The antibody Fv covered a mostly helical surface, with both hydrophobic and charged side chains, on an RNA polymerase sigma factor 70 region 4 type 2 domain-containing protein from Odoribacteraceae.

Target sequence: MVREDIYQELYLAITELPEDCREIFWLYFQGKNNKEIAEILSLPEKDVRACKREAIYRLKSRLGGLFFWLQIMRIV

Starting design: VH: EVQLVESGGGLVQPGGSLRLSCAASGFTSRRNPFHWVRQAPGKGLEWVAYISPRNGSTSYADSVKGRFTISADTSKNTAYLQMNSLRAEDTAVYYCARSSEVTVSYGGRRVTAYRFYWGQGTLVTVSS VL: DIQMTQSPSSLSASVGDRVTITCRASQSIFYFLAWYQQKPGKAPKLLIYSAIRLASGVPSRFSGSRSGTDFTLTISSLQPEDFATYYCQQHLIRRLTFGQGTKVEIK

Computed backbone of the complex, before any changes:
């Protein structure tokens, strides 16, 4: 069970992202690959990769190792 | 004053076309996305379409995909909804909605929240 | 899609009553939720944004709260002008979804 304080830190990290990057990251967390995300959002796959890279960088900076743990457990 | 003004609604026969406009003013950014949301008589709210002026990304509800096209003219701060092959079930008040960023305090931190603004709506009636 | 299940669909209450309306999201949406008031023939009016924040110009008797995926709009002391239909709305993703609405009838 995810602690509420960890959930709040994830929320705060997500609010730092532009809206499009937030959606890209959310779909990534649900297990979608870049091609699937690009189709869902009507974006070039290149732009999906760029936004995803930026989002991961910002969230790693905020959450550190906790970010990778959440990813492995697929907890959102 | 933040304002959204829809226009272009009217009476049209099934199979016909209409073009709606949503003129925005008072927003601090011209890059915030536009949404069209409709409400059939006596019914709830149904999202129709989205466009990001920032990158041109669009999305549509399944019920209108292939028939409706959303577009934006950033220089005029205006969004459009081209509605083709109209059906009786498209009869609704069409609202333009737009999010804007607001800085708020959460747990002692400054975070970006989003709030939506709505126009007064424009009525589209599809009837023989 | 993120489904918003709103309850009740209608209620009747007296002036001065505490009224509670709930929405449940089908998955986590964090604080990406808004509450609206809509009167007949009018556009939806924003009451609460970011799940818990009162919009400018909205009376302090309105409040919003979140517990997990359960969201609540509370009117602490119902006034005659609060007769309306209320909707919740998620915006975590661009495909906005709304609760089906709660019609509040006063006496």
């Amino acid at each position: 069970m995810v602690r509420e304080d960890i959930y709040q830190e994830l929320y705060l990290a997500i609010t730092e992202l532009p809206e499009d990057c937030r959606e890209i990251f959310w779909l990534y967390f649900q297990g979608k690959n870049n091609k699937e995300i690009a189709e869902i959002l009507s974006l070039p796959e290149k732009d999906v990769r760029a936004c995803k890279r930026e989002a991961i960088y910002r969230l790693k900076s905020r959450l550190g190792g906790l970010f990778f743990w959440l990813q492995i457990m697929r907890i959102v | 004053e933040v304002q959204l003004v829809e226009s272009g609604g009217g009476l049209v026969q099934p199979g016909g076309s209409l073009r709606l406009s949503c003129a925005a003013s008072g927003f601090t950014s011209r890059r915030n996305p536009f949404h069209w949301v409709r409400q059939a008589p006596g019914k709830g709210l149904e999202w129709v379409a989205y466009i990001s002026p920032r990158n041109g990304s669009t999305s549509y509800a399944d019920s209108v995909k292939g028939r409706f096209t959303i577009s934006a003219d950033t220089s005029k701060n205006t969004a459009y909804l081209q509605m083709n092959s109209l059906r009786a079930e498209d009869t609704a008040v069409y609202y333009c909605a737009r999010s804007s960023e607001v800085t708020v305090s959460y747990g002692g931190r400054r975070v970006t929240a989003y709030r939506f603004y709505w126009g007064q709506g424009t009525l589209v009636t599809v009837s023989s | 899609d993120i489904q918003m299940t709103q309850s009740p669909s209608s209620l009747s209450a007296s002036v001065g009553d505490r009224v509670t309306i709930t929405c449940r999201a089908s998955q986590s949406i964090f604080y990406f939720l808004a509450w609206y008031q809509q009167k007949p023939g009018k556009a939806p009016k924003l009451l609460i944004y970011s799940a818990i924040r009162l919009a400018s110009g909205v009376p302090s008797r309105f409040s919003g709260s979140r517990s997990g995926t359960d969201f609540t709009l509370t009117i602490s002391s119902l006034q005659p002008e609060d007769f309306a239909t209320y909707y919740c709305q998620q915006h975590l993703i661009r495909r906005l979804t709304f609760g089906q609405g709660t019609k509040v009838e006063i006496k």

All structures and binding changes described here were computational predictions, not experimental observations. Numbering is sequential along each chain; H: and L: mark the antibody's heavy and light chains, and unprefixed residues belong to the target.

Initially, the heavy chain's CDR-H2 loop lay against D20, L41 and L43, while CDR-H3 reached Q8, E9, Y11 and L12. In the light chain, CDR-L1 covered the stretch from Y7 to I14, and CDR-L3 met R22, E23 and W26.

## Mutant 1

Changing R to K at position H:30, N to F at H:55 and S to D at H:99 weakened the modelled interaction. H:F55 exchanged a hydrogen bond to D20 for broader packing that included I24, L43 and C51. H:D99 formed a salt bridge with R22 but sat near E19, and that repulsion may have offset the gains. H:30 made no lasting contact either way.

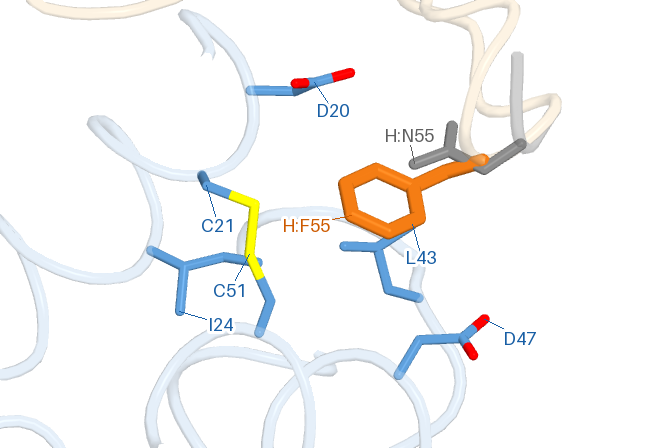
N to F at H:55 beside D20, I24, L43 and C51, with the old side chain gray, the new one orange and target residues blue. In every panel, a dashed line is a polar contact in that particular model; the text counts only contacts that most of the models share.

## Mutant 2

With S to N at position H:99, F to L at L:30 and I to T at L:93, the modelled interaction was essentially unchanged. H:N99 hydrogen-bonded to E19 and L:T93 packed against E23, while L:L30 gave up Y7 and I14 but reached W26. Gains and losses perhaps cancelled, and the starting design remained the running best.

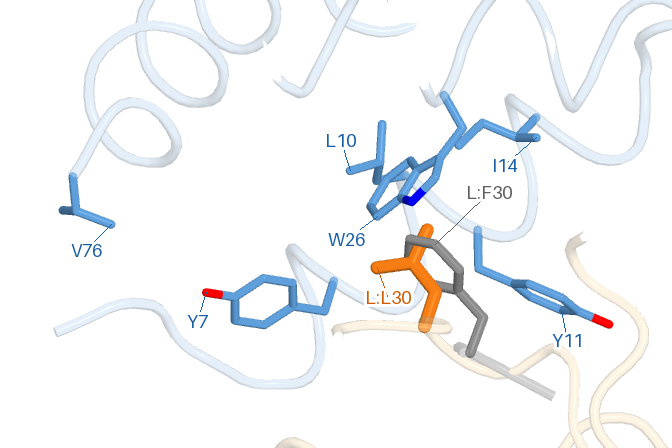
F to L at L:30, with Y7, L10, Y11, I14 and W26.

## Mutant 3

The mutations N to L at position H:55, A to N at H:113 and F to L at L:32 made the modelled interaction stronger. H:L55 packed against D20 instead of hydrogen-bonding to it, and H:N113 only grazed T15 and E16. The smaller L:L32 left Y11 and I14 for T15, retaining R22.

The antibody also shifted, bringing H:P33 onto E19 and D20 and letting H:H35 hydrogen-bond to E19. This reseating may have mattered more than any one side chain. All three mutations were carried forward.

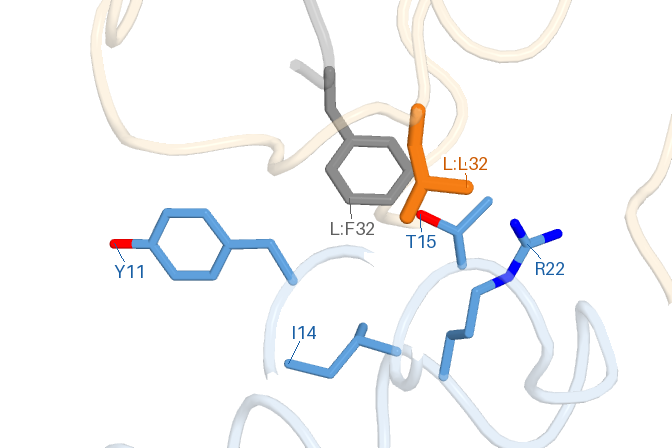
F to L at L:32, with Y11, I14, T15 and R22.

## Mutant 4

Combining Y to S at position H:106 with L back to F at L:32 left the modelled interaction much weaker. The short serine lost tyrosine's packing on L12. L:F32 added contact with I14, but neighbouring L:Y31 lost its hydrogen bond to Q8. Either the lost reach or a poorer fit of the restored ring could have been responsible.

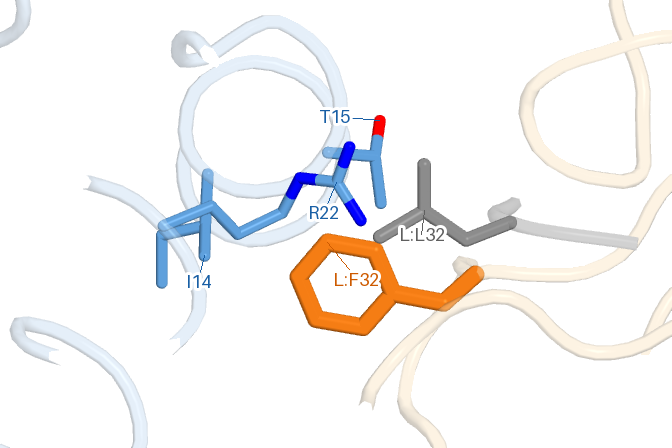
L to F at L:32, with I14, T15 and R22.

## Mutant 5

After Y to S at position H:114 and I to K at L:93, the modelled interaction got weaker. In CDR-H3, H:Y114 had lain across E16, L17 and P18, where a helix runs into a loop; serine merely brushed R22. L:K93 kept W26 but lost E23, forming no salt bridge despite its charge. Reduced packing was a plausible cause.

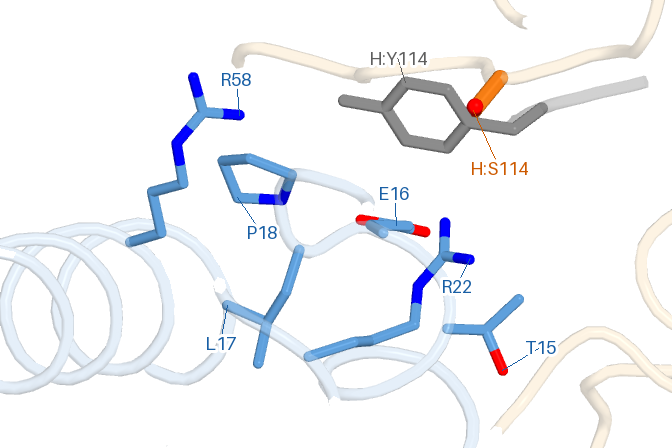
Y to S at H:114, with E16, L17, P18 and R22.

## Mutant 6

This mutant carried P to V at position H:33, N to G at H:113, Y to R at H:114 and Y to F at L:31, and its modelled interaction was weaker. H:R114 kept the packing and hydrogen-bonded to the backbone of E16 and L17, but brought positive charge near R22 and R58, a likely penalty. L:F31 packed more widely but lacked the hydroxyl that had bonded to Q8. Contacts at H:33 and H:113 changed little.

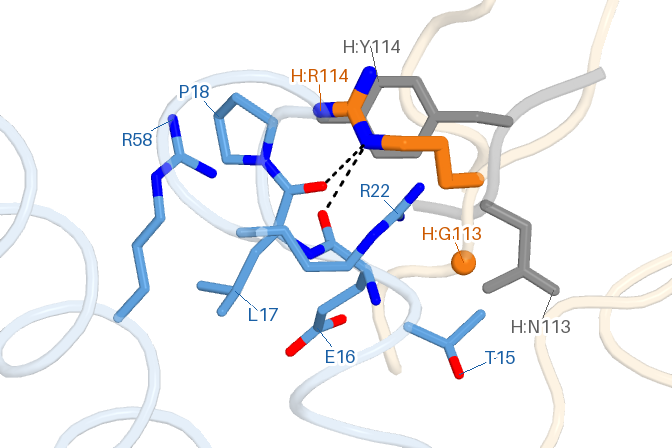
Y to R at H:114 and N to G at H:113, with E16, L17, P18, R22 and R58.

## Mutant 7

Introducing Y to R at position H:50 and F to Y at L:30 weakened the modelled interaction. Where tyrosine had hardly made contact, H:R50 formed salt bridges with E19 and D20, but H:R54 lost its own to D20, so the arginines may have competed. L:Y30 retained Y11 and W26 but lost I14, suggesting that a hydroxyl suited this hydrophobic patch poorly.

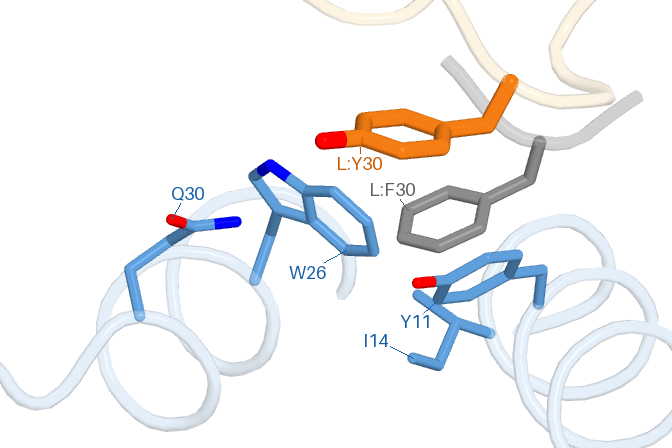
F to Y at L:30, with Y11, I14 and W26.

## Mutant 8

The pair R to S at position H:31 and Y to K at H:106 made no appreciable difference to the modelled interaction and was not kept. H:31 only skimmed D20 in either form. H:K106 traded L12 for a salt bridge with E9 and packing against the like-charged R62. An aromatic ring thus seemed dispensable here if its replacement could still reach the target.

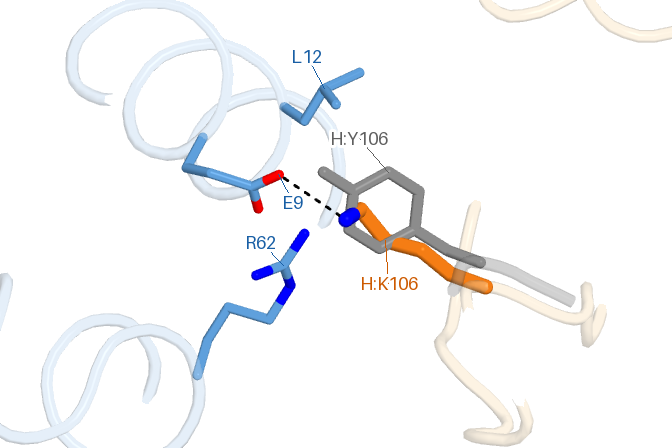
Y to K at H:106, with E9, L12 and R62.

## Mutant 9

With Y to F at position H:114 and S to L at L:50, the modelled interaction became weaker. H:F114 covered E16, L17 and P18 as tyrosine had, and L:L50 turned a glancing contact with T15 into packing. The contacts did not explain the loss.

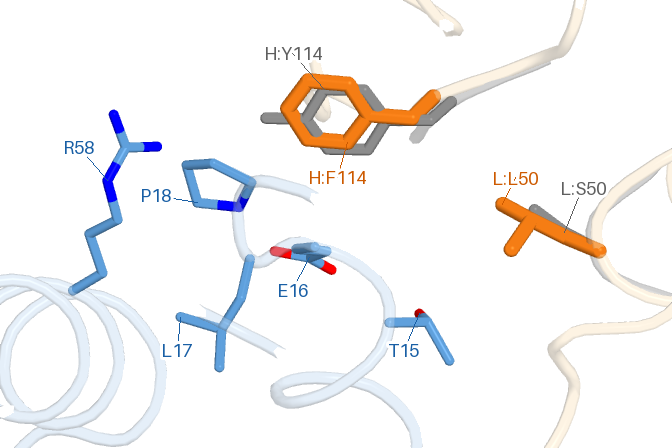
Y to F at H:114 and S to L at L:50, with T15, E16, L17 and P18.

## Mutant 10

Making T to V at position H:112, Y to W at H:114, F to L at L:30 and L to Y at L:32 gave a weaker modelled interaction. H:V112 and H:W114 both hydrogen-bonded to E16, and L:Y32 to the backbone of I14 and T15, while L:L30 kept its predecessor's partners. However, H:W114 no longer packed on E16, and L:Y31 lost its bond to Q8. The larger rings may have fitted less comfortably.

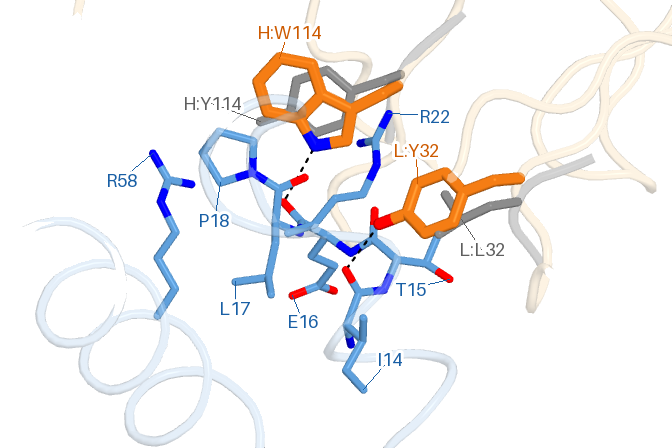
Y to W at H:114 and L to Y at L:32, with I14, T15, E16, L17, P18 and R22.

## Mutant 11

Under S to W at position H:57 and L to D at L:32, the modelled interaction weakened sharply. H:W57 spread from L43 onto D20, I24, D47 and C51. L:D32, however, lost leucine's packing on T15 and R22 without forming a salt bridge, and H:Y114 slid off E16 and L17. Those losses apparently outweighed the tryptophan's added coverage.

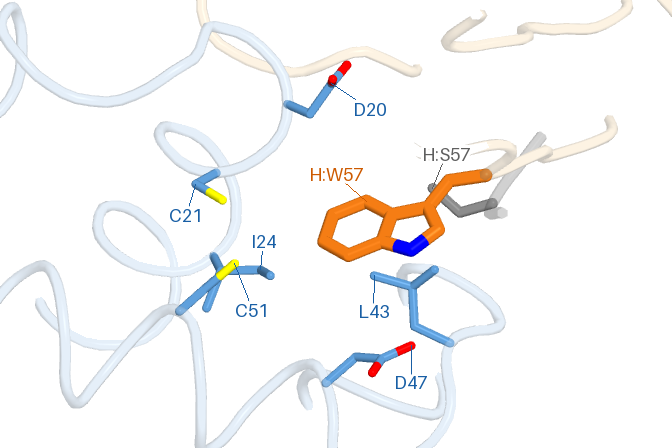
S to W at H:57, with D20, I24, L43, D47 and C51.

## Mutant 12

Four CDR-H3 mutations, Y to F at position H:106, T to P at H:112, Y to R at H:114 and F to S at H:116, made the modelled interaction far weaker. H:P112 packed against E16, but the other three residues held no lasting contact, giving up L12, the E16 to P18 stretch and a light touch on E19. The loop seemed to have largely disengaged.

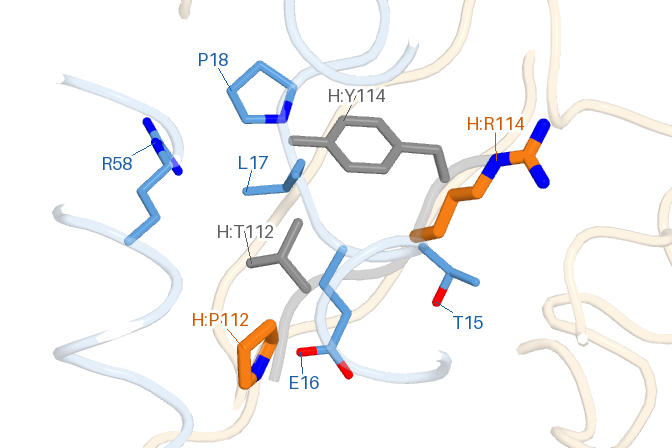
Y to R at H:114 and T to P at H:112, with E16, L17 and P18.

## Mutant 13

When Y to R at position H:114 was paired with R to Y at L:94, the modelled interaction got much weaker. H:R114 bonded to the L17 backbone but packed only on P18, again near R22. L:Y94 retained a backbone hydrogen bond to E23 and packing on L41, but lost the E23 salt bridge. Both mutations plausibly worsened the charge match.

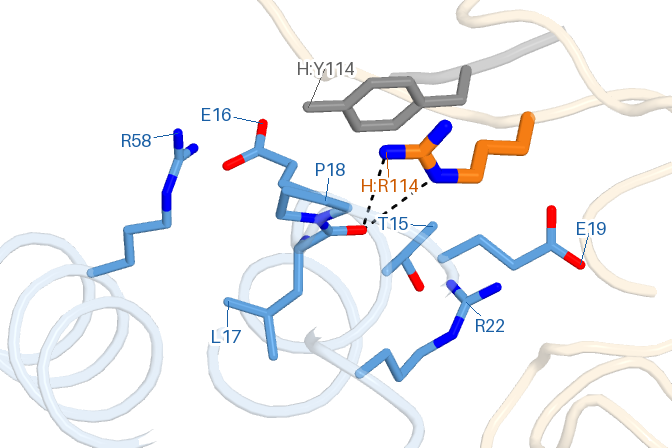
Y to R at H:114, with E16, L17, P18 and R22.

## Mutant 14

Changing N to Q at position H:32 and V to H at H:111 strengthened the modelled interaction. H:32 stayed clear of the target. Valine had simply packed on E16, whereas H:H111, whose ring can both donate and accept hydrogen bonds, bonded to and packed against E16 and R62. H:Y106 also left L12 to bond with E16, and H:R109 no longer sat near R62. Histidine was the likelier contributor, though untested alone, and both mutations entered the running best.

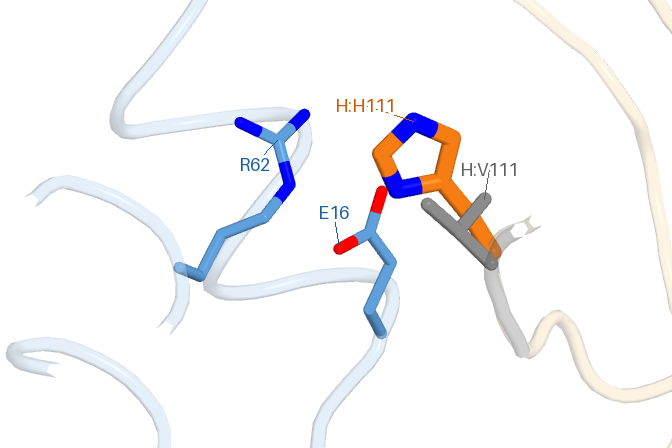
V to H at H:111, with E16 and R62.

## Mutant 15

With S to Y at position H:52, Y to I at H:114, Y to G at L:31 and L to K at L:32, the modelled interaction was far weaker. No reliable binding arrangement emerged, so new contacts could not be assigned. The replaced residues had held D20 (H:S52), L17 and P18 (H:Y114), Q8 through T15 (L:Y31), and T15 and R22 (L:L32). Disturbing so many anchors together was probably too much.

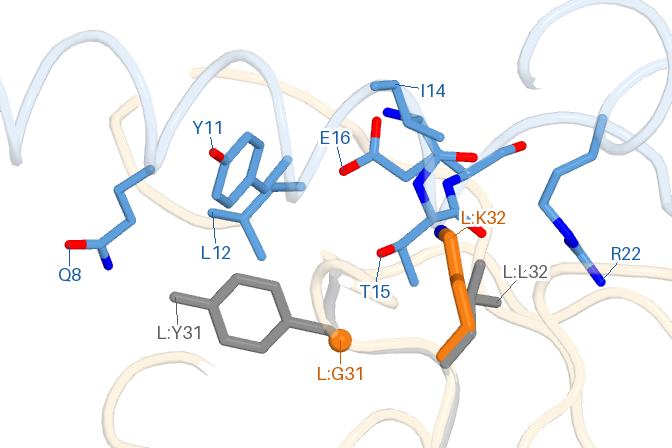
Y to G at L:31 and L to K at L:32, overlaid on the earlier design's pose, with Q8, Y11, L12, T15 and R22.

## Mutant 16

The combination of S to N at position H:52, Y to T at H:114 and L to V at L:32 weakened the modelled interaction. H:N52 lost serine's hydrogen bond to D20, and the shorter L:V32 reached T15 but not R22. H:T114 bonded to the backbone of E16 and L17, which seemingly did not replace the ring's packing.

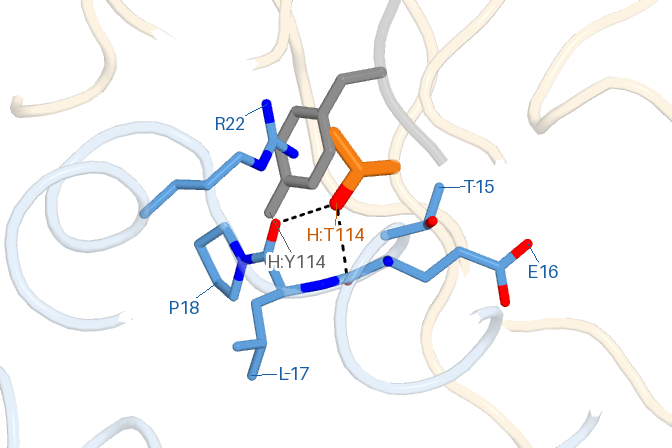
Y to T at H:114, with E16, L17 and P18.

## Mutant 17

After S to R at position H:57, F to Y at H:116, H to Y at L:91 and R to P at L:94, the modelled interaction grew stronger. H:R57 gave up serine's bond to the L41 backbone, kept L43 and formed a salt bridge with E23, where L:P94 now only packed. The previously unengaged H:116 hydrogen-bonded to E19 as tyrosine, while L:Y91 relinquished E19 and packed on R22, keeping its backbone bond there.

The heavy chain thus took over two polar contacts from the light chain, which may explain why losing L:R94 was tolerated here. All four mutations were kept.

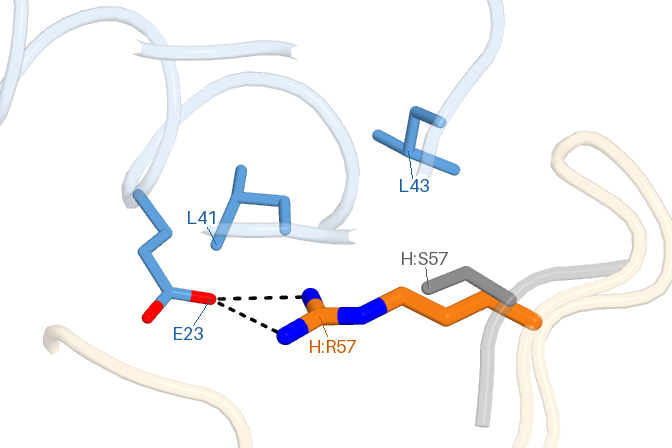
S to R at H:57, with E23, L41 and L43.

## What the target wants

Mutant 17 was the overall best, with a confidently modelled interface and a predicted interaction far stronger than the starting design's.

Its sequence: VH: EVQLVESGGGLVQPGGSLRLSCAASGFTSRRQPFHWVRQAPGKGLEWVAYISPRLGRTSYADSVKGRFTISADTSKNTAYLQMNSLRAEDTAVYYCARSSEVTVSYGGRRHTNYRYYWGQGTLVTVSS VL: DIQMTQSPSSLSASVGDRVTITCRASQSIFYLLAWYQQKPGKAPKLLIYSAIRLASGVPSRFSGSRSGTDFTLTISSLQPEDFATYYCQQYLIPRLTFGQGTKVEIK

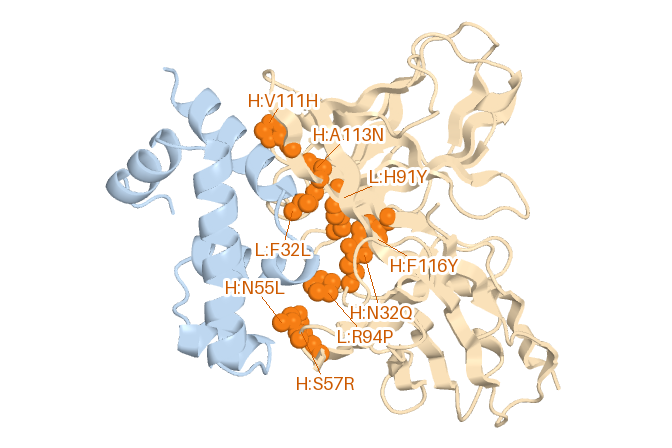
The whole final complex, with the target pale blue, the binder pale orange and side chains that differ from the start as orange spheres.

Mutations always came in groups, so preferences at single positions remain inferences. Around the acidic patch, the predictions favored hydrogen-bond donors: H:H35, H:S99 and H:Y116 for E19, and H:Y50 and H:S52 for D20. Arginines at H:57 and H:54 supplied salt bridges to E23 and E54, with H:L55 packing on D20 and L43. The E16 and R62 pair suited polar rings able to bond to both, as H:H111 and H:Y106 did.

Elsewhere the predictions favored well-fitted packing: L:F30 against Y11, I14, W26 and F29, L:Y31 along Q8, Y11 and L12, leucine at L:32 against T15 and R22, and tyrosine at H:114 across E16 to P18. Once those last two were in place, every mutant replacing either had a weaker modelled interaction.

The predictions argued against positive charge near R22 and R58, negative charge beside E19, charged residues at L:32, and leaving E23 without a salt-bridge partner. Extra bulk or new hydrogen bonds generally did not pay when established contacts were lost.